The target is an AbrB/MazE/SpoVT family DNA-binding domain-containing protein from Gammaproteobacteria.

Target sequence: MKLRIKDNSIRLRLTRGEVDMLRDDGVVAATTGFPGGRQLRYRVESSPASVNPAAFLSDNAVTVRLPESTVASWATSEQVSMPGEQVLDDGSQLKILVEKDFACLTEREEEDESDMFPHPEAGSGNC

Starting nanobody, numbered sequentially along the chain: EVQLVESGGRLVRTGGSLRLSCAASGFTFRDYEMGWFRQAPGKEREVVAAIDAESGWTTHASFVKGRFTISRDNAKNTVYLQMNSLKPEDTAVYYCAANSQGTRSTSHSKWYWGQGTQVTVSS

A model of the two together, with the target as the first chain:
């Protein structure tokens, strides 16, 4: 499972097996180990108690919780992405994106990349 | 063993108020997400409100539109549903539910359910 955090946005990408685990088990998670026996956990949950996509930060875990019906329809369809937004306590917004992790595509399309370094191997699957 | 016991369901008139309680035992209450669900005759069970374990972040279904408020008291191992401006459409059996958040990458999420309390709203 891949986690990307950029500003007030969280993106999680799930492999096919991880999508199946989310559908069948209601949760899929991963960990990153750190010195001192510490871990960062990150997970996606399918919940009957979820009304809209939401993200939660506990002591050492990032959780994205999704409506069960939304996961059920997404997991069995051709739909790639499940977008969401969460209004935070200070009125700012957290953007949430959960999507299927496909084999590497060609280079990033649309967005303005003029302020980026050239990719060392353009077209080599930069997933 | 996990036990959830709802109380406070009764007959109330349209526009009235009611507070439901759910007493929880058999688990570390503060570590569990709590929710209220309802099921009207001939309908599927639907989420009414949920409250996260640590953050206390609350979610409410759109059909309650600020009329209902979920809250929890970790010292009393109790979750509440304050229901205001009740409508006949709110007539249902109301269920308390609890879920532990997983602690490992493949942990199974499991929901526990109470037996329900009947709320009836008369016109």
């Amino acid at each position: 499972m891949k986690l990307r955090i950029k500003d007030n946005s969280i993106r999680l990408r799930l492999t096919r097996g991880e999508v199946d685990m989310l559908r069948d088990d209601g949760v899929v998670a991963a960990t990153t180990g750190f010195p001192g026996g510490r871990q960062l956990r990150y997970r996606v949950e399918s919940s009957p108690a979820s009304v809209n996509p939401a993200a939660f930060l506990s002591d050492n875990a990032v959780t994205v919780r999704l409506p069960e019906s939304t996961v059920a329809s997404w997991a069995t369809s051709e739909q790639v992405s499940m977008p969401g937004e969460q209004v935070l306590d200070d009125g700012s917004q957290l953007k949430i994106l959960v999507e299927k992790d496909f084999a590497c595509l060609t280079e990033r399309e649309e967005e303005d990349e003029s302020d980026m370094f050239p990719h060392p191997e353009a077209g080599s699957g930069n997933c | 063993e996990v036990q959830l016991v709802e109380s406070g369901g009764r007959l109330v008139r349209t526009g009235g108020s009611l507070r439901l309680s759910c007493a929880a035992s058999g688990f570390t209450f503060r570590d569990y997400e709590m929710g209220w669900f309802r099921q009207a005759p001939g309908k599927e069970r639907e989420v009414v409100a949920a409250i996260d374990a640590e953050s206390g972040w609350t979610t409410h279904a759109s059909f309650v539109k600020g009329r209902f408020t979920i809250s929890r008291d970790n010292a009393k191992n109790t979750v509440y549903l304050q229901m205001n401006s009740l409508k006949p459409e709110d007539t249902a059996v109301y269920y308390c539910a609890a879920n532990s958040q997983g602690t490992r990458s493949t942990s199974h999420s499991k929901w526990y359910w109470g037996q329900g309390t009947q709320v009836t709203v008369s016109s």

All structures and binding effects described here are predicted by computation, not measured at the bench.

## Design 1: T59F

Q: What happens when T59F puts an aromatic ring in the binder's CDR2?

A: Predicted binding is far weaker. Thr59 rests against the target's Val51, but with Phe59 the model finds no reliable way to dock the binder. The ring may be too bulky for this spot, and the starting design remains the current lead.

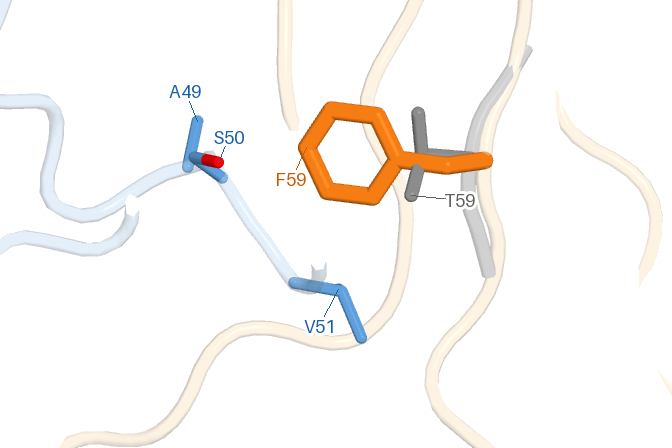
T59F laid onto the earlier pose near target Ala49, Ser50 and Val51, with the old side chain gray, the new one orange and target residues blue. Only one of the repeated predictions is pictured each time, with dashes for its possible hydrogen bonds; the text follows the consensus of the predictions, so the two can differ.

## Design 2: D52E

Q: How does D52E, which lengthens an acidic CDR2 side chain, fare?

A: Predicted binding is improved, and this becomes the current lead. Like Asp52, Glu52 lies against the target's Phe56, but here it lacks the salt bridge to target Arg65. Binder Glu33 also stops packing against that arginine, while binder Glu54 gains a hydrogen bond to target Ser58. This mixed exchange does not clearly explain the gain.

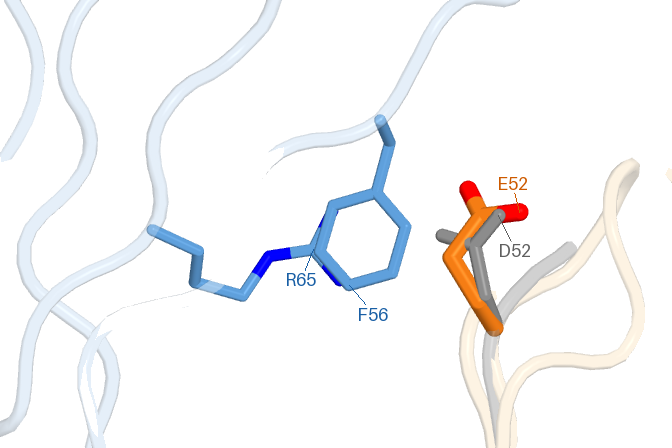
D52E beside target Phe56 and Arg65.

## Design 3: W57Y

Q: What does a smaller aromatic ring do in CDR2, with W57Y?

A: Predicted affinity is lower, so Trp57 stays. Both side chains contact the target's Phe56 and Gln86, though tryptophan's broader ring may cover them more fully.

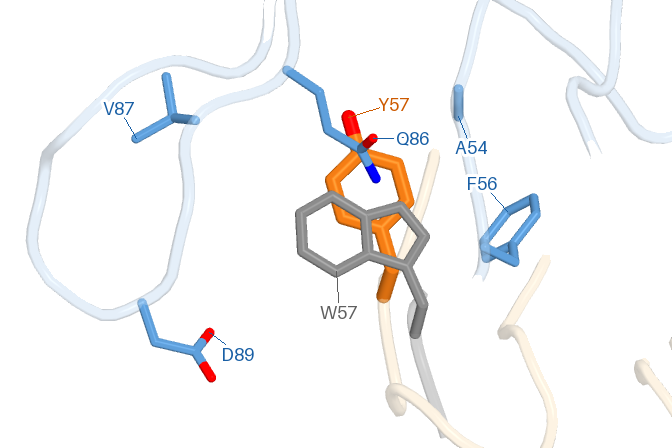
W57Y with target Ala54, Phe56 and Gln86.

## Design 4: W57V

Q: What about W57V, which puts a short, branched hydrophobic residue there?

A: The design is much less likely to bind, by the model, and is dropped. Trp57 sits against target Phe56 and Gln86, whereas the valine variant has no dependable placement. Hydrophobicity without reach appears insufficient.

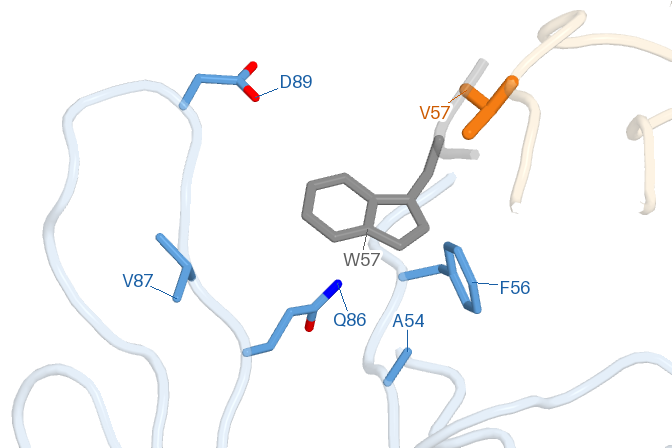
W57V near target Ala54, Phe56 and Gln86.

## Design 5: S107N

Q: What comes of S107N, a hydroxyl-to-amide substitution in CDR3?

A: Predicted binding is essentially unchanged, and Ser107 is kept. Serine only grazes the target's Asp25, while Asn107 hydrogen bonds to target Arg41. Binder Glu54 loses its bond to target Ser58, which may offset the new one.

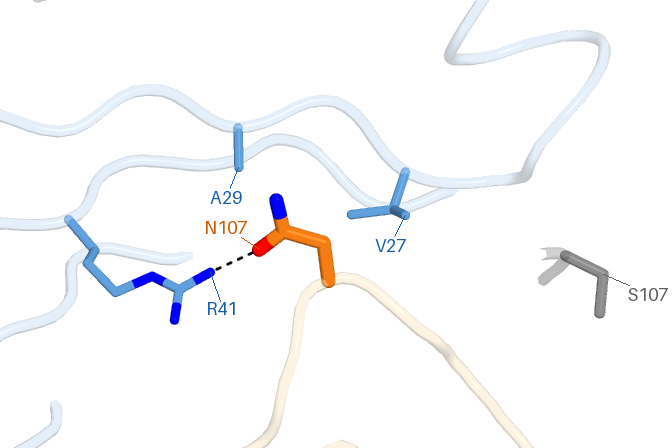
S107N, with the old binder laid onto the new pose, near target Val27, Ala29 and Arg41.

## Design 6: H108R

Q: How does CDR3 respond to the long, positive side chain of H108R?

A: Predicted binding is stronger, and Arg108 joins Glu52 in the current lead. His108 only skims the target's Asp24 and Asp25. Arg108 hydrogen bonds to the backbone of Asp24, nestles against Asp25 and forms a backbone-to-backbone hydrogen bond with it. Arginine's reach and hydrogen bond donors plausibly suit this acidic patch.

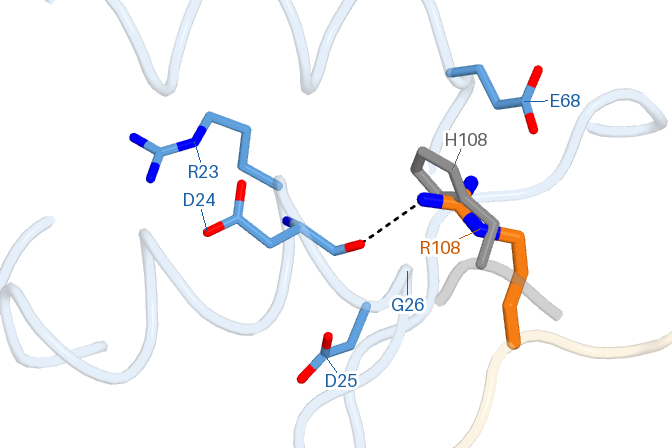
H108R with target Asp24, Asp25 and Glu68.

## Design 7: E52G

Q: What if E52G puts a flexible glycine in CDR2?

A: The predicted effect is negative, so Glu52 stays. Glutamate leans on the target's Phe56, while glycine makes no lasting contact, and binder Trp57 loses touch with target Gln86. The glutamate may help position the neighboring tryptophan.

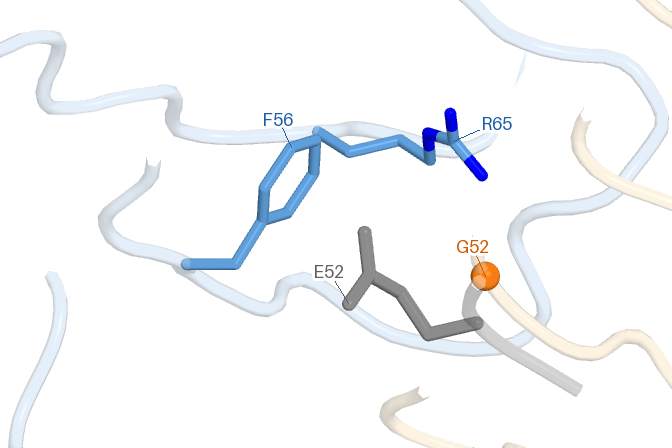
E52G beside target Phe56 and Arg65.

## Design 8: T106L

Q: Does a more hydrophobic CDR3 residue, through T106L, change the picture?

A: Predicted affinity is about the same, and the substitution is not kept. Thr106 brushes target Asp25 and Val27, whereas Leu106 settles on target Ala29. Binder Gly102 also gains a backbone hydrogen bond to target Arg43. The contacts leave unclear why these additions bring no benefit.

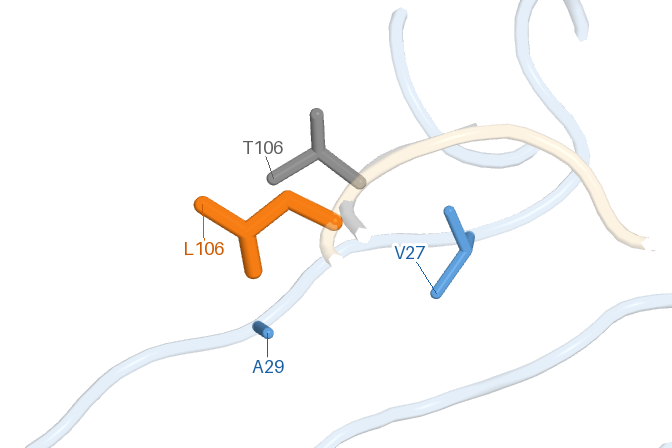
T106L near target Val27 and Ala29.

## Design 9: R104Y

Q: What follows when R104Y trades a CDR3 charge for a polar ring?

A: The predicted effect is roughly neutral, and Arg104 remains. Arginine makes only glancing contact with the target's Arg41. Tyr104 lies against it and hydrogen bonds to target Asp59, while binder Thr106 meets target Ala29. A fuller contact pattern need not mean stronger predicted binding.

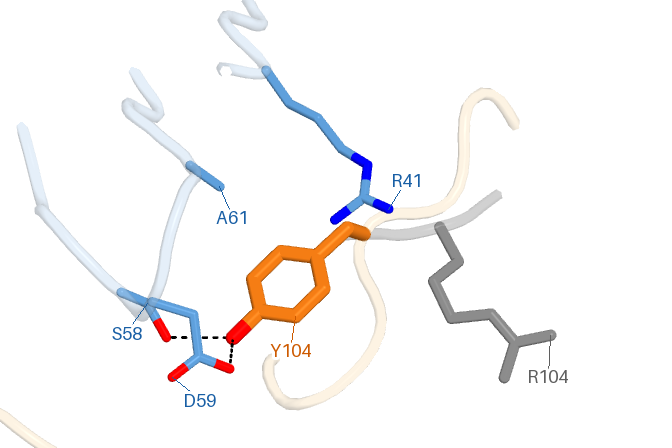
R104Y with target Arg41, Ser58, Asp59 and Ala61.

## Design 10: W57R

Q: How does a long, charged CDR2 side chain do, with W57R?

A: Predicted binding is reduced, so tryptophan is retained. In the current lead, Trp57 spans target Ala54, Phe56 and Gln86, while Arg57 just reaches Gln86. A flexible, charged chain is probably a poor match for this largely nonpolar surface.

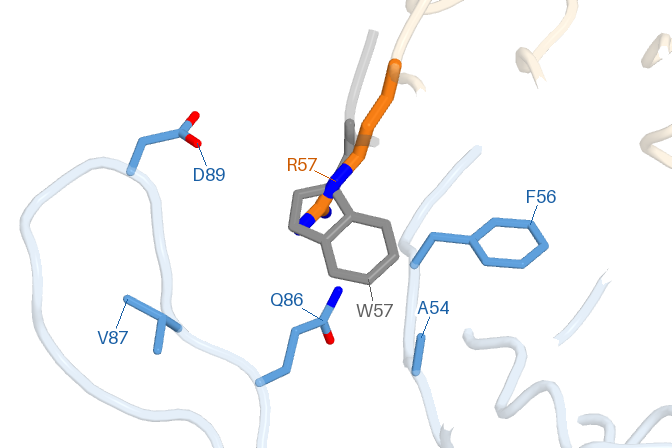
W57R near target Ala54, Phe56 and Gln86.

## Design 11: S109P

Q: What does constraining the CDR3 backbone with S109P do?

A: The design is about as likely to bind, by the model, and Ser109 is kept. Serine's faint contact with target Glu45 gives way to proline resting on target Gly26 and Val27. The loop seems to tolerate the ring without profiting from it.

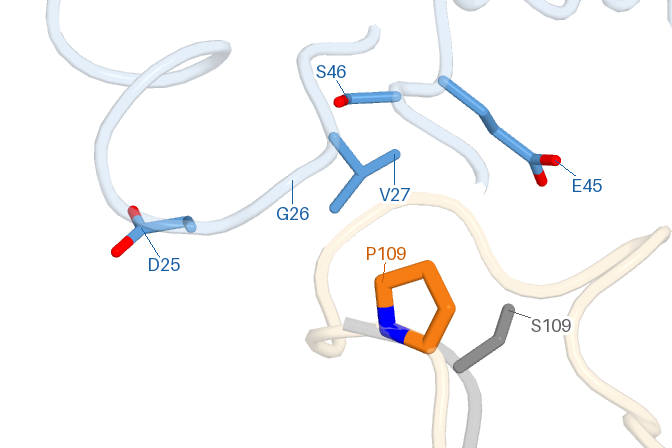
S109P with target Gly26, Val27 and Glu45.

## Design 12: W57Y

Q: How does W57Y fare in CDR2 with Arg108 now in the binder?

A: Predicted binding is weaker, and the current lead stands. Tyr57 keeps tryptophan's contacts with target Phe56 and Gln86 but misses Ala54. Binder Arg104 gains a backbone hydrogen bond to target Arg41, apparently too little to compensate for the smaller ring.

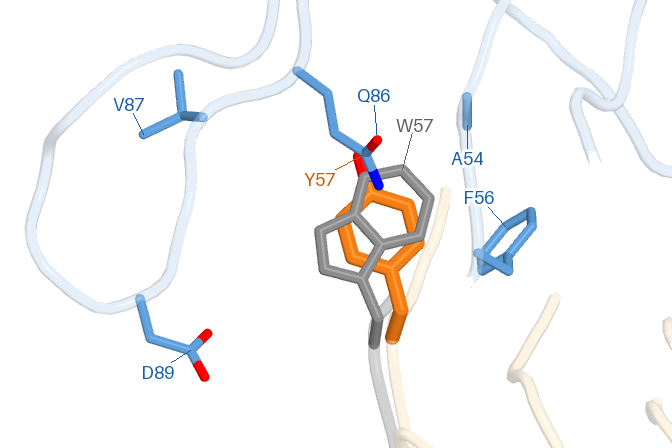
W57Y beside target Ala54, Phe56 and Gln86.

## Design 13: G102D

Q: What happens when G102D replaces a CDR3 glycine with an acidic residue?

A: Predicted affinity is much higher, and Asp102 enters the current lead. Like glycine, it hardly meets the target's Arg43. The new contacts come from its binder neighbors: Thr103 hydrogen bonds to target Arg41, and Thr103 and Ser105 make backbone hydrogen bonds to Arg43. Replacing glycine may steady the loop in a shape that allows these bonds, and a negative charge may suit the arginine-rich strand.

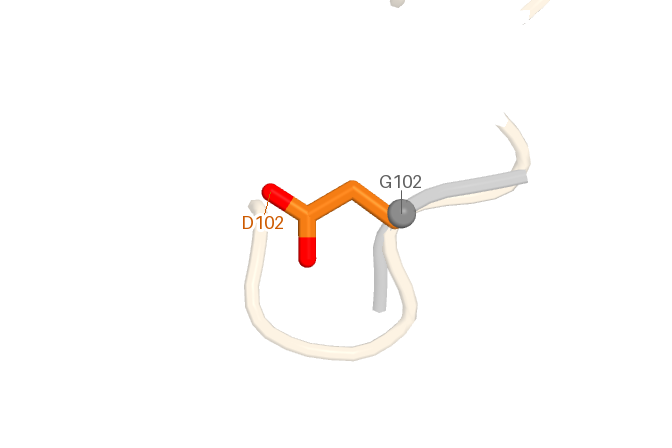
G102D, with no target residue close enough to be drawn.

## Design 14: E52G

Q: With Asp102 in the binder, what is the effect of E52G in CDR2?

A: The design is less likely to bind, by the model, so Glu52 is kept. In the current lead, glutamate both contacts target Phe56 and forms a salt bridge with target Arg65, and glycine does neither. Binder Glu33 picks up the bridge, but binder Trp57 loses target Ala54 and Gln86, again suggesting that Glu52 supports the ring.

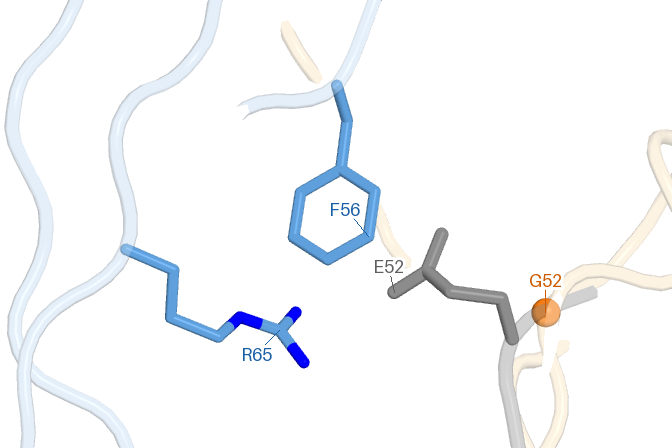
E52G near target Phe56 and Arg65.

## Design 15: W57Y

Q: What does W57Y do in a binder that carries Asp102?

A: Predicted binding is about unchanged, and Trp57 stays. Tyr57 holds on to target Phe56 and Gln86 but not Ala54. Binder Thr59 gains contact with target Val51, while binder Glu52 loses its salt bridge to target Arg65. A better anchored CDR3 may make the smaller ring easier to tolerate.

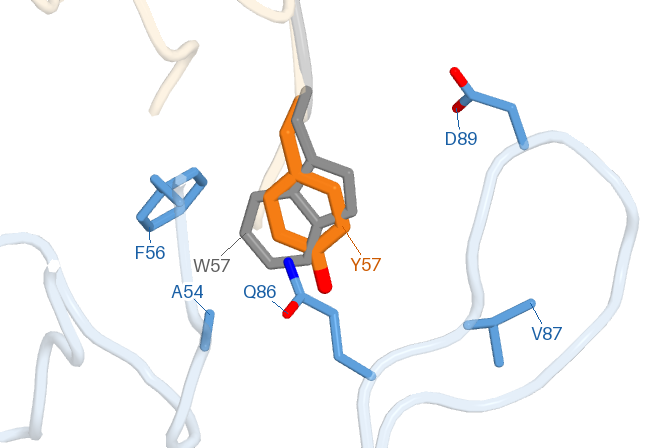
W57Y alongside target Ala54, Phe56 and Gln86.

## Design 16: W57N

Q: How does W57N, a small polar amide at this CDR2 position, compare?

A: The predicted effect is negative, and the substitution is set aside. Asn57 sustains none of tryptophan's contacts with target Ala54, Phe56 and Gln86, and the salt bridge to target Arg65 passes from binder Glu52 to Glu33. Asparagine is probably too short and polar to cover this patch.

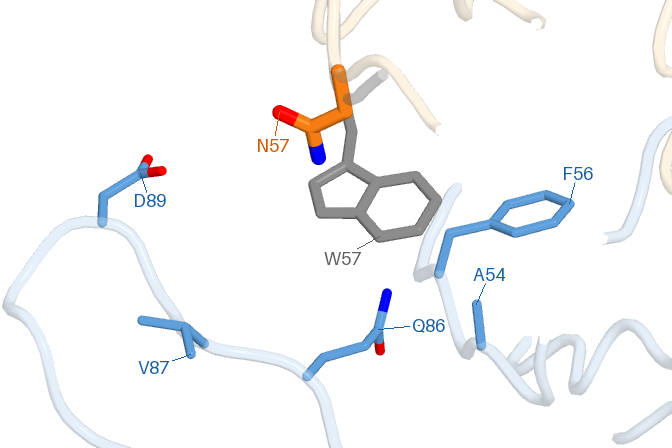
W57N with target Ala54, Phe56 and Gln86.

## What this target wants

The best design combines D52E, H108R and G102D. Its predicted binding is far stronger than the starting design's, and its interface is modelled with confidence.

Final sequence: EVQLVESGGRLVRTGGSLRLSCAASGFTFRDYEMGWFRQAPGKEREVVAAIEAESGWTTHASFVKGRFTISRDNAKNTVYLQMNSLKPEDTAVYYCAANSQDTRSTSRSKWYWGQGTQVTVSS

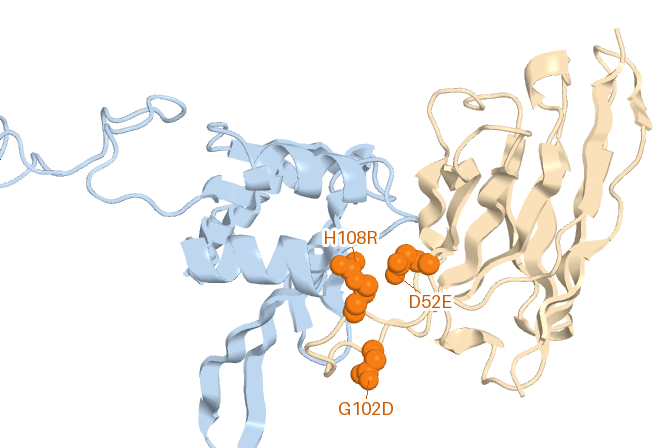
The whole final complex, with the target pale blue, the binder pale orange and the side chains changed by D52E, G102D and H108R as orange spheres.

In CDR2, the predictions favor a broad aromatic ring at position 57, preferably tryptophan, over target Ala54, Phe56 and Gln86. Beside it they favor glutamate at 52, reaching target Phe56 and Arg65. The binder's hydrophobic Phe37, Val47 and Trp111 cover the target loop at Pro48 and Ala49, though no substitution tests them.

In CDR3, the model prefers arginine at 108, facing target Asp24 and Asp25 and, in the final design, forming a salt bridge with target Glu68. It also prefers aspartate to glycine at 102, with binder Thr103 and Ser105 hydrogen bonding along the target strand that carries Arg41 and Arg43.

The substitutions tried at binder positions 104, 106, 107 and 109 make new contacts without a clear predicted gain. The predictions argue against phenylalanine at 59, glycine at 52, and valine, arginine or asparagine at 57, where even tyrosine keeps pace only once Asp102 is present.